A tyrosine on one helix sat at the center of the binding site, flanked by nonpolar side chains, with a cluster of glutamates to one side. The target was a MarR family DNA-binding transcriptional regulator from Gammaproteobacteria, and the binder was a nanobody. All structures and binding effects here were computed estimates that only experiments could confirm.

Target: MEKRLFFLLNMSQHRLYKHVDQRSEKDLGVTIKQLAALYLLAKNEGCQLKAMCDGLGLNNSAVTGLTQRLEKNALIRREACSIDRRASQLYLTEKGQSKIEAAAPLLQEMNEAIQGEFSDEEITIVTRFLNHLMERF

Starting nanobody: QVKLEESGGGLVQAGRSLRLSCAASEHLDNYLAVGWFRQAPGKERESVAVIWIRRNSTSYADSVKGRFTISRDNAKKTLYLQMNSLKPEDTAVYYCAALEDLFGPYDSWGQGTQVTVSS

A model of the two together, with the target as the first chain:
């Protein structure tokens, strides 16, 4: 049985996200990162790239590439800011909103698969541990 | 976390109608989605009907489209499921649930109400 926490955290996240991305791309035509961007935008329509960087924890180059791909697929649209032409305001399209709605069953299925046969009490302990890590580091 | 309580279930003859209610302890406008789910014996729980709060749109399982209607009354903090033209295949425990965040679980569930449709 593997006991190295550094390895367990890194490899379990890697395997989970690879699986979820494969399912998301097959079923929805988007990656999990793209879904996160769409959902963040749904909560902050009209925001600029900086808000996307802050909310996603990604640098400007990564968010620029991500938003360009989302725009190419008609999931978002942008409008030049009338006050600052160097800035663009980002908006969710109807297609983007429909992707968010279609993703919810998949994400619920994945959450159930993560829990597996573990009880709600056992999962509470796990979430407490993971939140400790997020706050510590 | 919202407290949810279903009511309105029972035994009903095929072809008839039934209306389920779900009383919430708080306004449902704070959620991403609210909806009805069902679980037949030996089967996995499935989505039946969902209201997406942001644009007030609805989604239905293919098996219930045209027969079931989800609605809500914000003043009464109540979610409804109108079930028309009931079939034996609709027999299940029906749950209401609320989803706060797309990447989080449905973690606000009622205890369920039994619907049994006889031939």
């Amino acid at each position: 049985m593997e006991k190295r926490l550094f390895f367990l955290l890194n490899m379990s996240q890697h395997r989970l996200y690879k699986h979820v991305d494969q399912r998301s791309e097959k079923d929805l035509g988007v990656t999990i990162k793209q879904l996160a961007a769409l959902y963040l935008l749904a909560k902050n329509e009209g925001c600029q790239l900086k808000a996307m960087c802050d909310g996603l924890g990604l640098n400007n180059s990564a968010v620029t590439g991500l938003t360009q791909r989302l725009e190419k697929n008609a999931l978002i649209r942008r409008e030049a800011c009338s006050i600052d032409r160097r800035a663009s305001q980002l908006y969710l399209t109807e297609k983007g909103q429909s992707k968010i709605e279609a993703a919810a069953p998949l994400l619920q299925e994945m959450n159930e698969a993560i829990q597996g046969e573990f009880s709600d009490e056992e999962i509470t302990i796990v979430t407490r541990f993971l939140n400790h890590l997020m706050e510590r580091f | 976390q919202v407290k949810l309580e279903e009511s309105g279930g029972g035994l009903v003859q095929a072809g008839r109608s039934l209306r389920l209610s779900c009383a919430a302890s708080e306004h449902l406008d704070n959620y991403l989605a609210v909806g009805w789910f069902r679980q037949a014996p030996g089967k996995e729980r499935e989505s039946v009907a969902v209201i997406w709060i942001r644009r007030n749109s609805t989604s239905y399982a293919d098996s219930v489209k045209g027969r079931f209607t989800i609605s809500r009354d914000n003043a009464k903090k109540t979610l409804y499921l109108q079930m028309n033209s009931l079939k034996p295949e609709d027999t299940a425990v029906y749950y209401c649930a609320a989803l706060e965040d797309l990447f989080g679980p449905y973690d606000s569930w009622g205890q369920g109400t039994q619907v049994t449709v006889s031939s």

Residues were numbered sequentially along each chain, without an antibody numbering scheme. Every replacement was made in the binder and judged against the parent sequence, the best design up to that point.

## Variant 1

Arg54→Phe/Asp101→Ile was best read as a large downgrade to predicted binding. In the parent, CDR2 Arg54 formed a salt bridge with target Glu45, and CDR3 Asp101 hydrogen-bonded to target Tyr39. Neither nonpolar replacement could supply such a bond. The variant had no reliable placement on the target, and the starting sequence remained the parent.

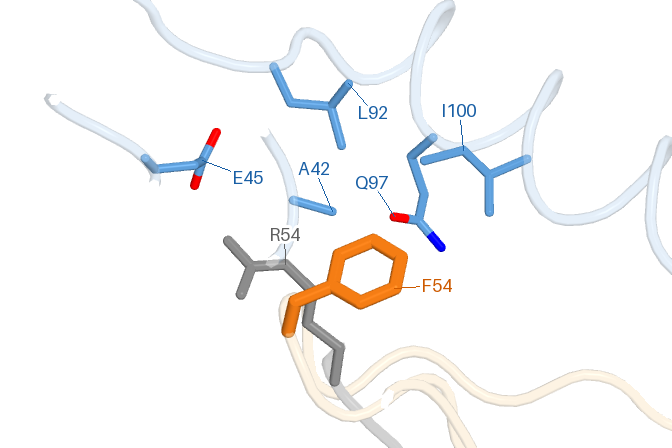
Arg54→Phe, with the old side chain gray, the new one orange, and target residues including Ala42, Glu45 and Gln97 blue. These views use one predicted model apiece and draw its polar contacts as dashes; the text follows the consensus of the predictions, so the two can differ.

## Variant 2

There was reason to expect much weaker binding from Ser57→Thr/Asp101→Thr. Binder Ser57 had hydrogen-bonded to target Glu101. Threonine kept a hydroxyl there but added a branch, while at binder position 101 it removed the carboxylate beside target Tyr39. No dependable complex emerged to show which mattered, and both were dropped.

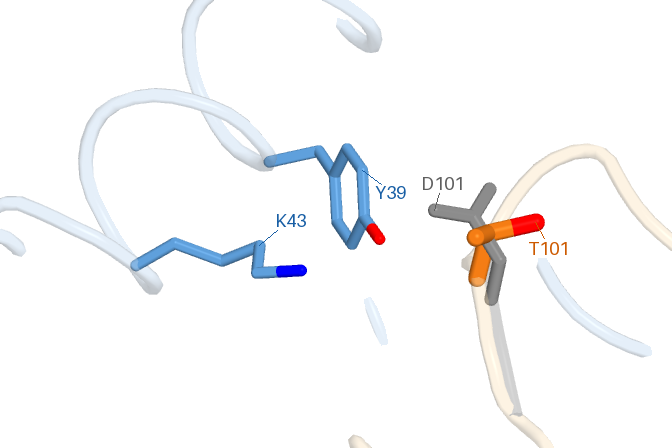
Asp101→Thr beside target Tyr39 and Lys43.

## Variant 3

Versus the parent sequence, Asp101→Trp was probably a far weaker binder. This lone replacement put a bulky indole where a small acid had touched and hydrogen-bonded to target Tyr39. Its binding geometry was unresolved, but together with the isoleucine and threonine variants it suggested that the position suited a carboxylate.

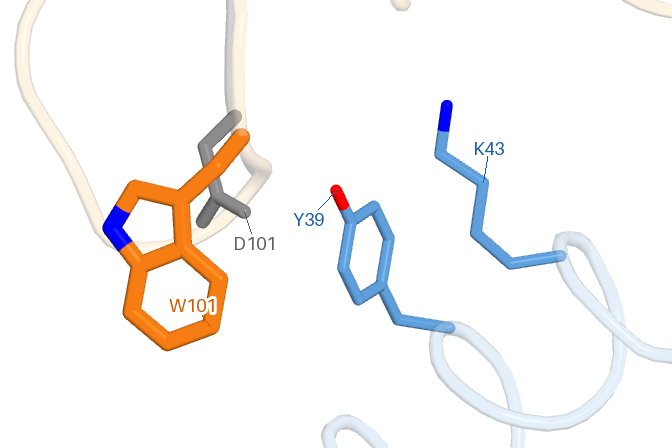
Asp101→Trp beside target Tyr39 and Lys43.

## Variant 4

Note: Trp52→Lys/Ser57→Asn was expected to weaken the complex greatly. In CDR2, Trp52 had lain against target Glu101 and Ala104, and Ser57 had bonded to the same glutamate. Lysine offered a complementary charge but no flat ring, which may have cost packing. With no credible placement, the asparagine's share stayed unknown.

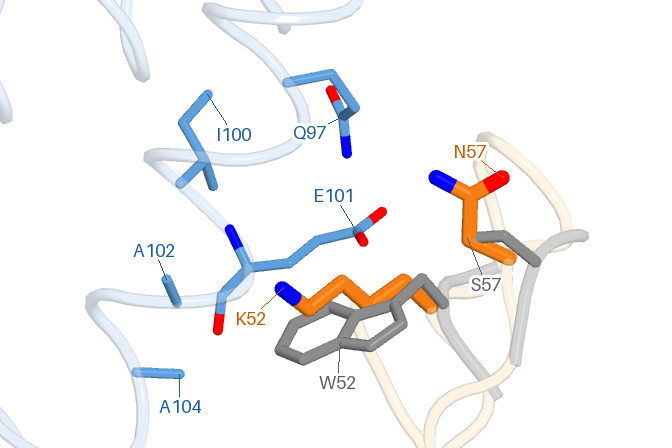
Trp52→Lys/Ser57→Asn laid onto the parent's pose, near target Gln97, Glu101 and Ala104.

## Variant 5

Arg54→Gly/Leu102→Ile against the target: strongly unfavorable, by prediction. Glycine removed the side chain that paired with target Glu45. CDR3 Leu102 had nestled among target Tyr39, Ile100, Ala104 and Leu107, with a backbone hydrogen bond to Tyr39. Isoleucine branches closer to the backbone and might have fitted less well, though the new contacts could not be established.

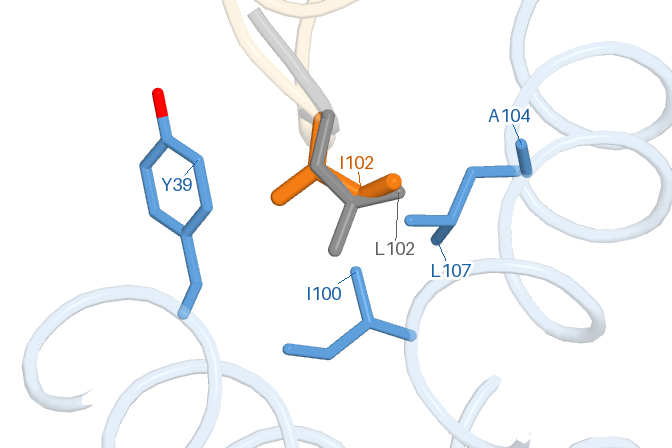
Leu102→Ile among target Tyr39, Ile100, Ala104 and Leu107.

## Variant 6

Trp52→Asp/Gly104→Phe in the binder was expected to lower affinity sharply. Aspartate replaced a packing ring with a negative charge next to target Glu101, a plausible source of repulsion. CDR3 Gly104 had bonded to target Gln108 through its backbone. The modelled complex was too uncertain to show what phenylalanine did there.

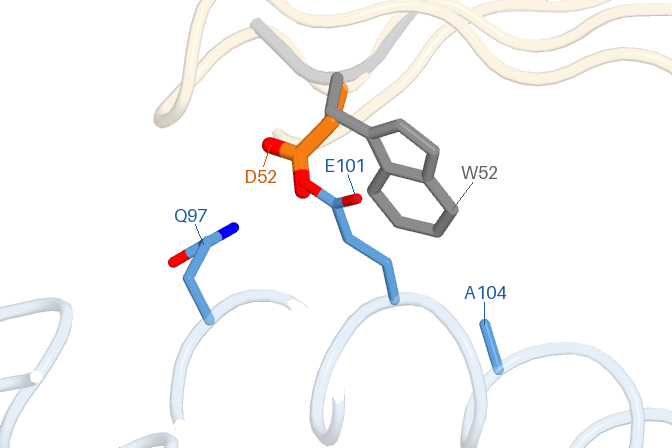
Trp52→Asp laid onto the parent's pose, near target Gln97, Glu101 and Ala104.

## Variant 7

Arg55→Tyr/Leu102→Glu amounted to a major predicted downgrade. CDR2 Arg55 had formed salt bridges with target Glu94 and Glu101 and rested on Gln97. Tyrosine gave up that charge, while glutamate brought a charge into the nonpolar pocket around binder Leu102. Either could explain why no convincing bound arrangement was found.

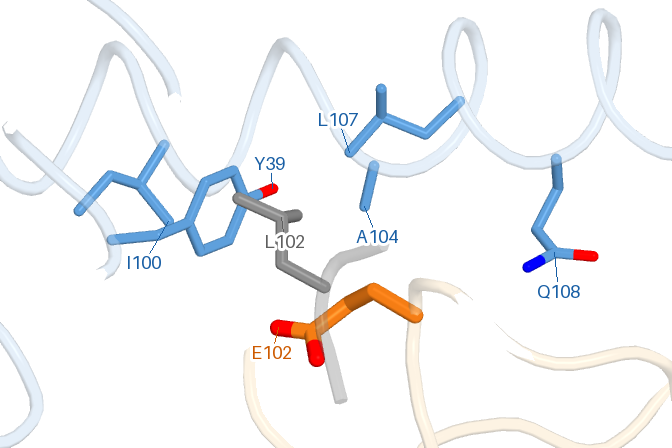
Leu102→Glu among target Tyr39, Ile100, Ala104 and Leu107.

## Variant 8

There was reason to expect that Leu102→Phe made binding much weaker. The side chain stayed hydrophobic, yet the variant could not be placed with confidence. The pocket between target Tyr39, Ile100, Ala104 and Leu107 therefore seemed selective for shape, perhaps lacking room for a rigid ring.

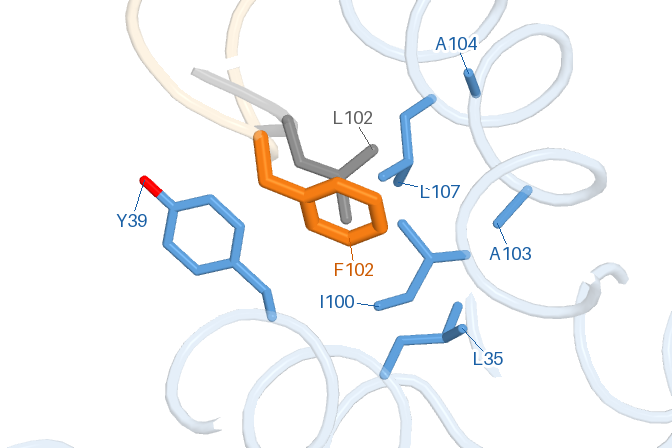
Leu102→Phe surrounded by target Tyr39, Ile100, Ala103, Ala104 and Leu107.

## Variant 9

Compared with the parent, Arg55→His/Tyr106→Thr probably bound far more weakly. Histidine, shorter and mostly neutral, was a poor substitute for an arginine bridging target Glu94 and Glu101. CDR3 Tyr106 had leaned on target Gln108 and bonded to it through the backbone, and threonine offered less surface. The variant's own contacts remained undetermined.

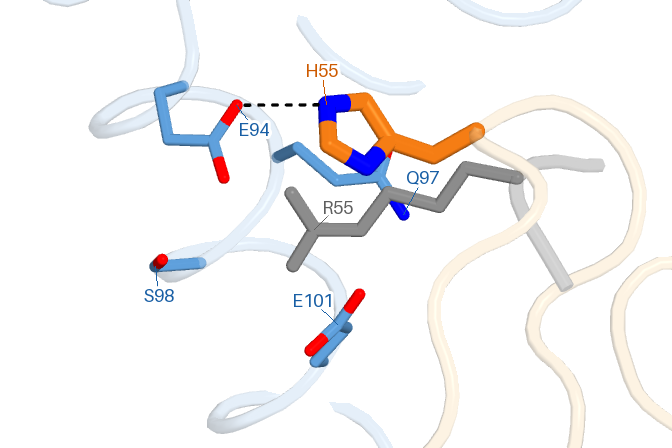
Arg55→His near target Glu94, Gln97 and Glu101.

## Variant 10

Note: Ser57→Tyr/Gly104→Gln was expected to destabilize the complex severely. Both replacements enlarged small residues that had made hydrogen bonds, Ser57 to target Glu101 and Gly104 to target Gln108. No trustworthy structure resulted, and the old contacts did not explain the loss. The parent was kept.

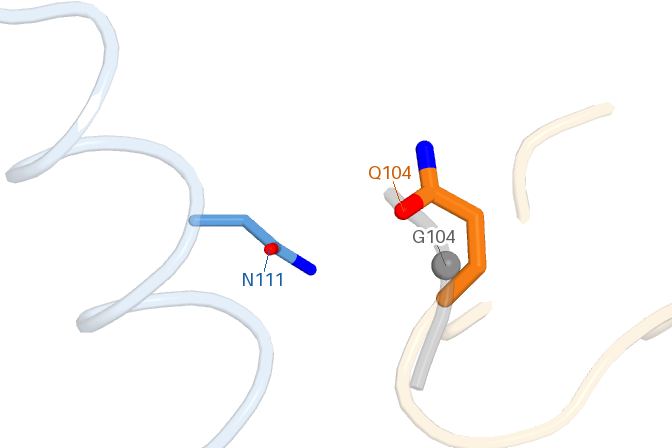
Gly104→Gln near target Asn111.

## Variant 11

Arg54→Met/Phe103→Leu against the target: predicted to be highly unfavorable. Methionine kept a long chain but lacked the charge to pair with target Glu45. CDR3 Phe103 had covered target Leu35, Ala36, Tyr39 and Leu107, and the smaller leucine would probably have covered less. Without a settled binding mode, the two effects could not be separated.

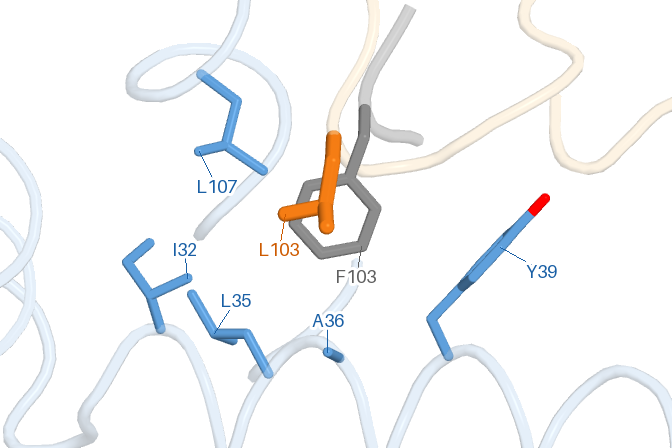
Phe103→Leu facing target Ile32, Leu35, Ala36, Tyr39 and Leu107.

## Variant 12

Phe103→Trp in the binder was expected to raise affinity. Tryptophan retained the contacts with target Leu35, Ala36, Tyr39 and Leu107 and extended to Ile32, while its backbone gained a hydrogen bond to Asn111. The larger ring apparently filled this hydrophobic patch more completely. The variant became the parent sequence.

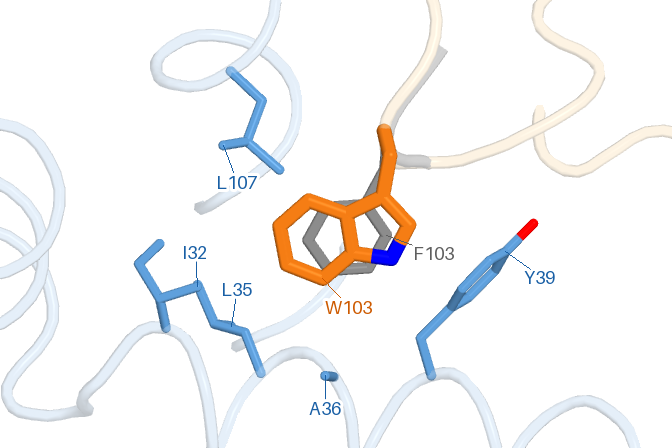
Phe103→Trp facing target Ile32, Leu35, Ala36, Tyr39 and Leu107.

## Variant 13

Arg55→Val/Leu99→Phe counted as a steep downgrade in modelled binding. In the new parent, Arg55 paired with target Glu94, touched Gln97 and hydrogen-bonded to the Leu92 backbone. Valine lacked both the reach and the polar tip for this. CDR3 Leu99 had only grazed target Ala104 and Gln108, and the uncertain structure left phenylalanine's role open. Neither replacement was kept.

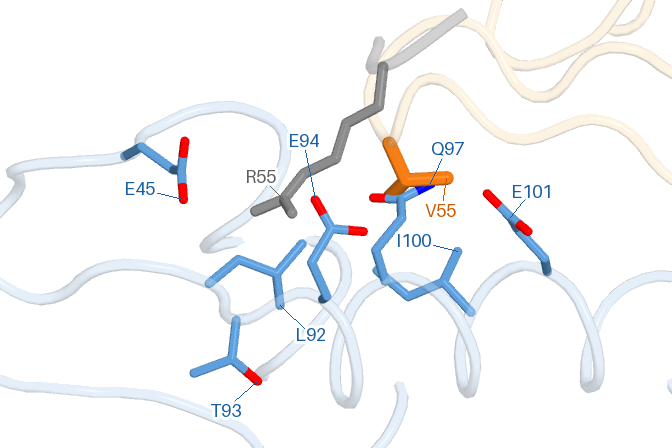
Arg55→Val laid onto the parent's pose, near target Glu45, Leu92, Glu94 and Gln97.

## Variant 14

There was reason to expect stronger binding from Trp52→Phe/Ser57→Arg. Phenylalanine preserved the aromatic packing on target Glu101 and Ala104. Arginine lay along Glu101 and turned serine's hydrogen bond into a salt bridge, and binder Arg54 picked up contact with target Gln97. Added positive charge plausibly suited this acidic surface, though neither replacement was tested alone. Both were carried forward.

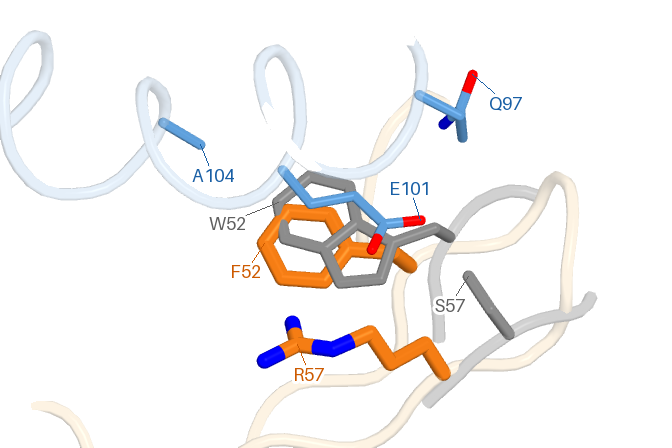
Trp52→Phe/Ser57→Arg beside target Gln97, Glu101 and Ala104.

## Variant 15

Versus the updated parent, Trp103→His was probably the much weaker binder. Histidine's small, polar ring was ill suited to the stretch from target Ile32 to Leu107 that tryptophan had spanned, and no firm placement was obtained. Like the leucine and phenylalanine results, this pointed to a preference for a broad hydrophobic face. Trp103 stayed.

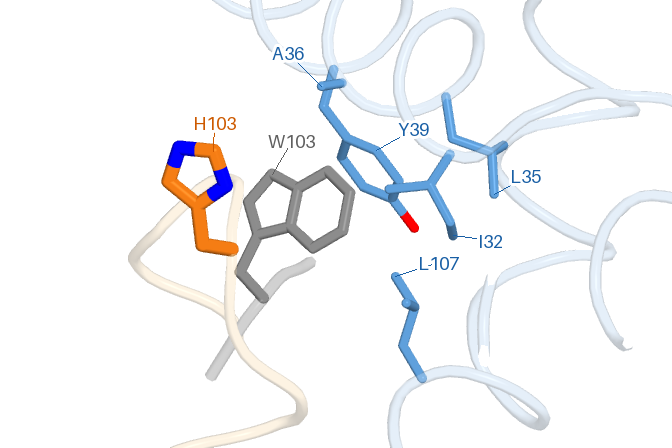
Trp103→His facing target Ile32, Leu35, Ala36, Tyr39 and Leu107.

## Variant 16

Note: Leu102→Asp was expected to weaken the complex drastically. Leucine had been enclosed by target Tyr39, Ile100, Ala103, Ala104 and Leu107. Aspartate has a similar outline, but burying its charge among these residues was likely costly. As with glutamate earlier, no reliable complex was modelled, and leucine was retained.

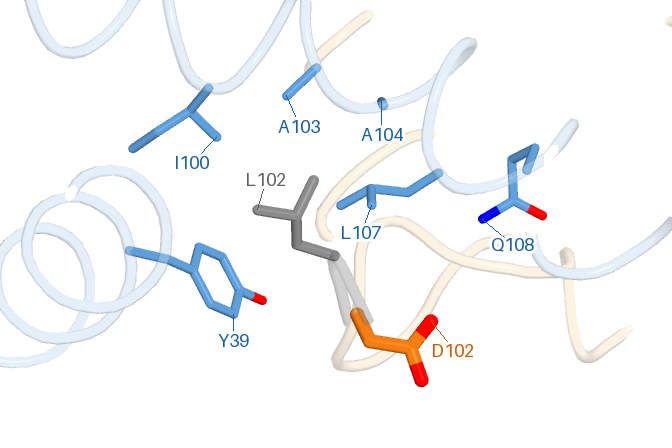
Leu102→Asp laid onto the parent's pose, among target Tyr39, Ile100, Ala103, Ala104 and Leu107.

## Variant 17

Gly104→Arg/Pro105→Gln against the target: favorable, as computed. Arg104 kept the backbone hydrogen bond to target Gln108, so glycine was not required there. Gln105 settled against target Asn111, which proline had only brushed.

CDR2 shifted too. Binder Arg54 traded packing on target Gln97 for Ala42, while binder Arg55 exchanged its salt bridge to Glu101 for one to Glu45 and regained the bond to the Leu92 backbone. The gain could not be assigned to either replacement, and both entered the parent sequence.

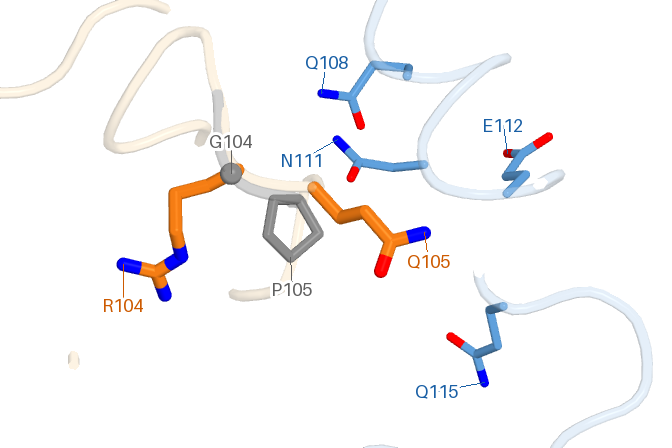
Gly104→Arg/Pro105→Gln near target Gln108, Asn111, Glu112 and Gln115.

## Variant 18

Leu102→Ile/Tyr106→Leu in the binder was expected to lower affinity substantially. Isoleucine touched the same pocket residues as leucine. Leu106 kept the backbone bond to target Gln108 but lost tyrosine's packing on it, and binder Phe52 lost contact with target Ala104. Reduced packing may have contributed, but these modest changes did not fully explain so large a drop. The parent was retained.

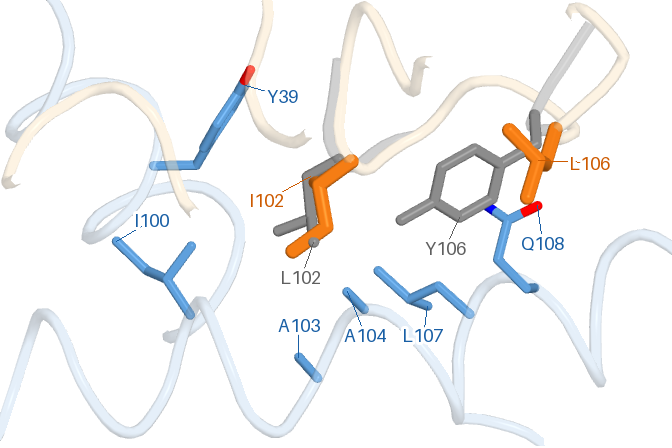
Leu102→Ile/Tyr106→Leu near target Tyr39, Ile100, Ala104, Leu107 and Gln108.

## The resulting design

Variant 17 was the best overall, carrying Trp52→Phe/Ser57→Arg/Phe103→Trp/Gly104→Arg/Pro105→Gln. It was predicted to bind far better than the starting nanobody, with a confidently modelled interface.

Final nanobody: QVKLEESGGGLVQAGRSLRLSCAASEHLDNYLAVGWFRQAPGKERESVAVIFIRRNRTSYADSVKGRFTISRDNAKKTLYLQMNSLKPEDTAVYYCAALEDLWRQYDSWGQGTQVTVSS

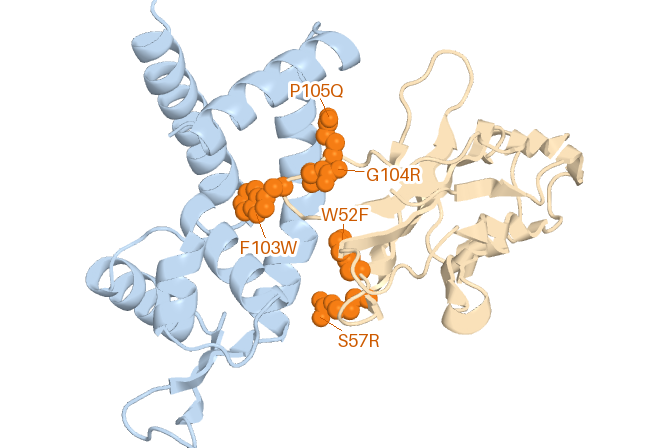
The whole final complex, with the target pale blue, the binder pale orange and side chains that differ from the start as orange spheres.

The predictions favored a hydrophobic CDR3 core around target Tyr39: leucine at binder position 102 in the nonpolar pocket, and tryptophan at 103 reaching Ile32. Beside them, binder Asp101 bonded to target Tyr39 and paired with Lys43, and CDR1 Leu32 also rested on Tyr39. Single replacements gave the firmest warnings, against an aromatic ring or an acid at 102, a small polar ring at 103 and a bulky ring at 101.

Paired replacements gave softer guidance. In CDR2, the predictions favored arginines at 54, 55 and 57 facing target Glu45, Glu94 and Glu101, with an aromatic residue at 52 over Ala104. Along target Gln108 and Asn111, they favored backbone hydrogen bonds from binder positions 103, 104 and 106, with Gln105 and Tyr106 supplying packing. Changes to avoid, on this evidence, were removing the positive charge at 54 or 55, putting a charged side chain at 52, and giving up the ring at 106.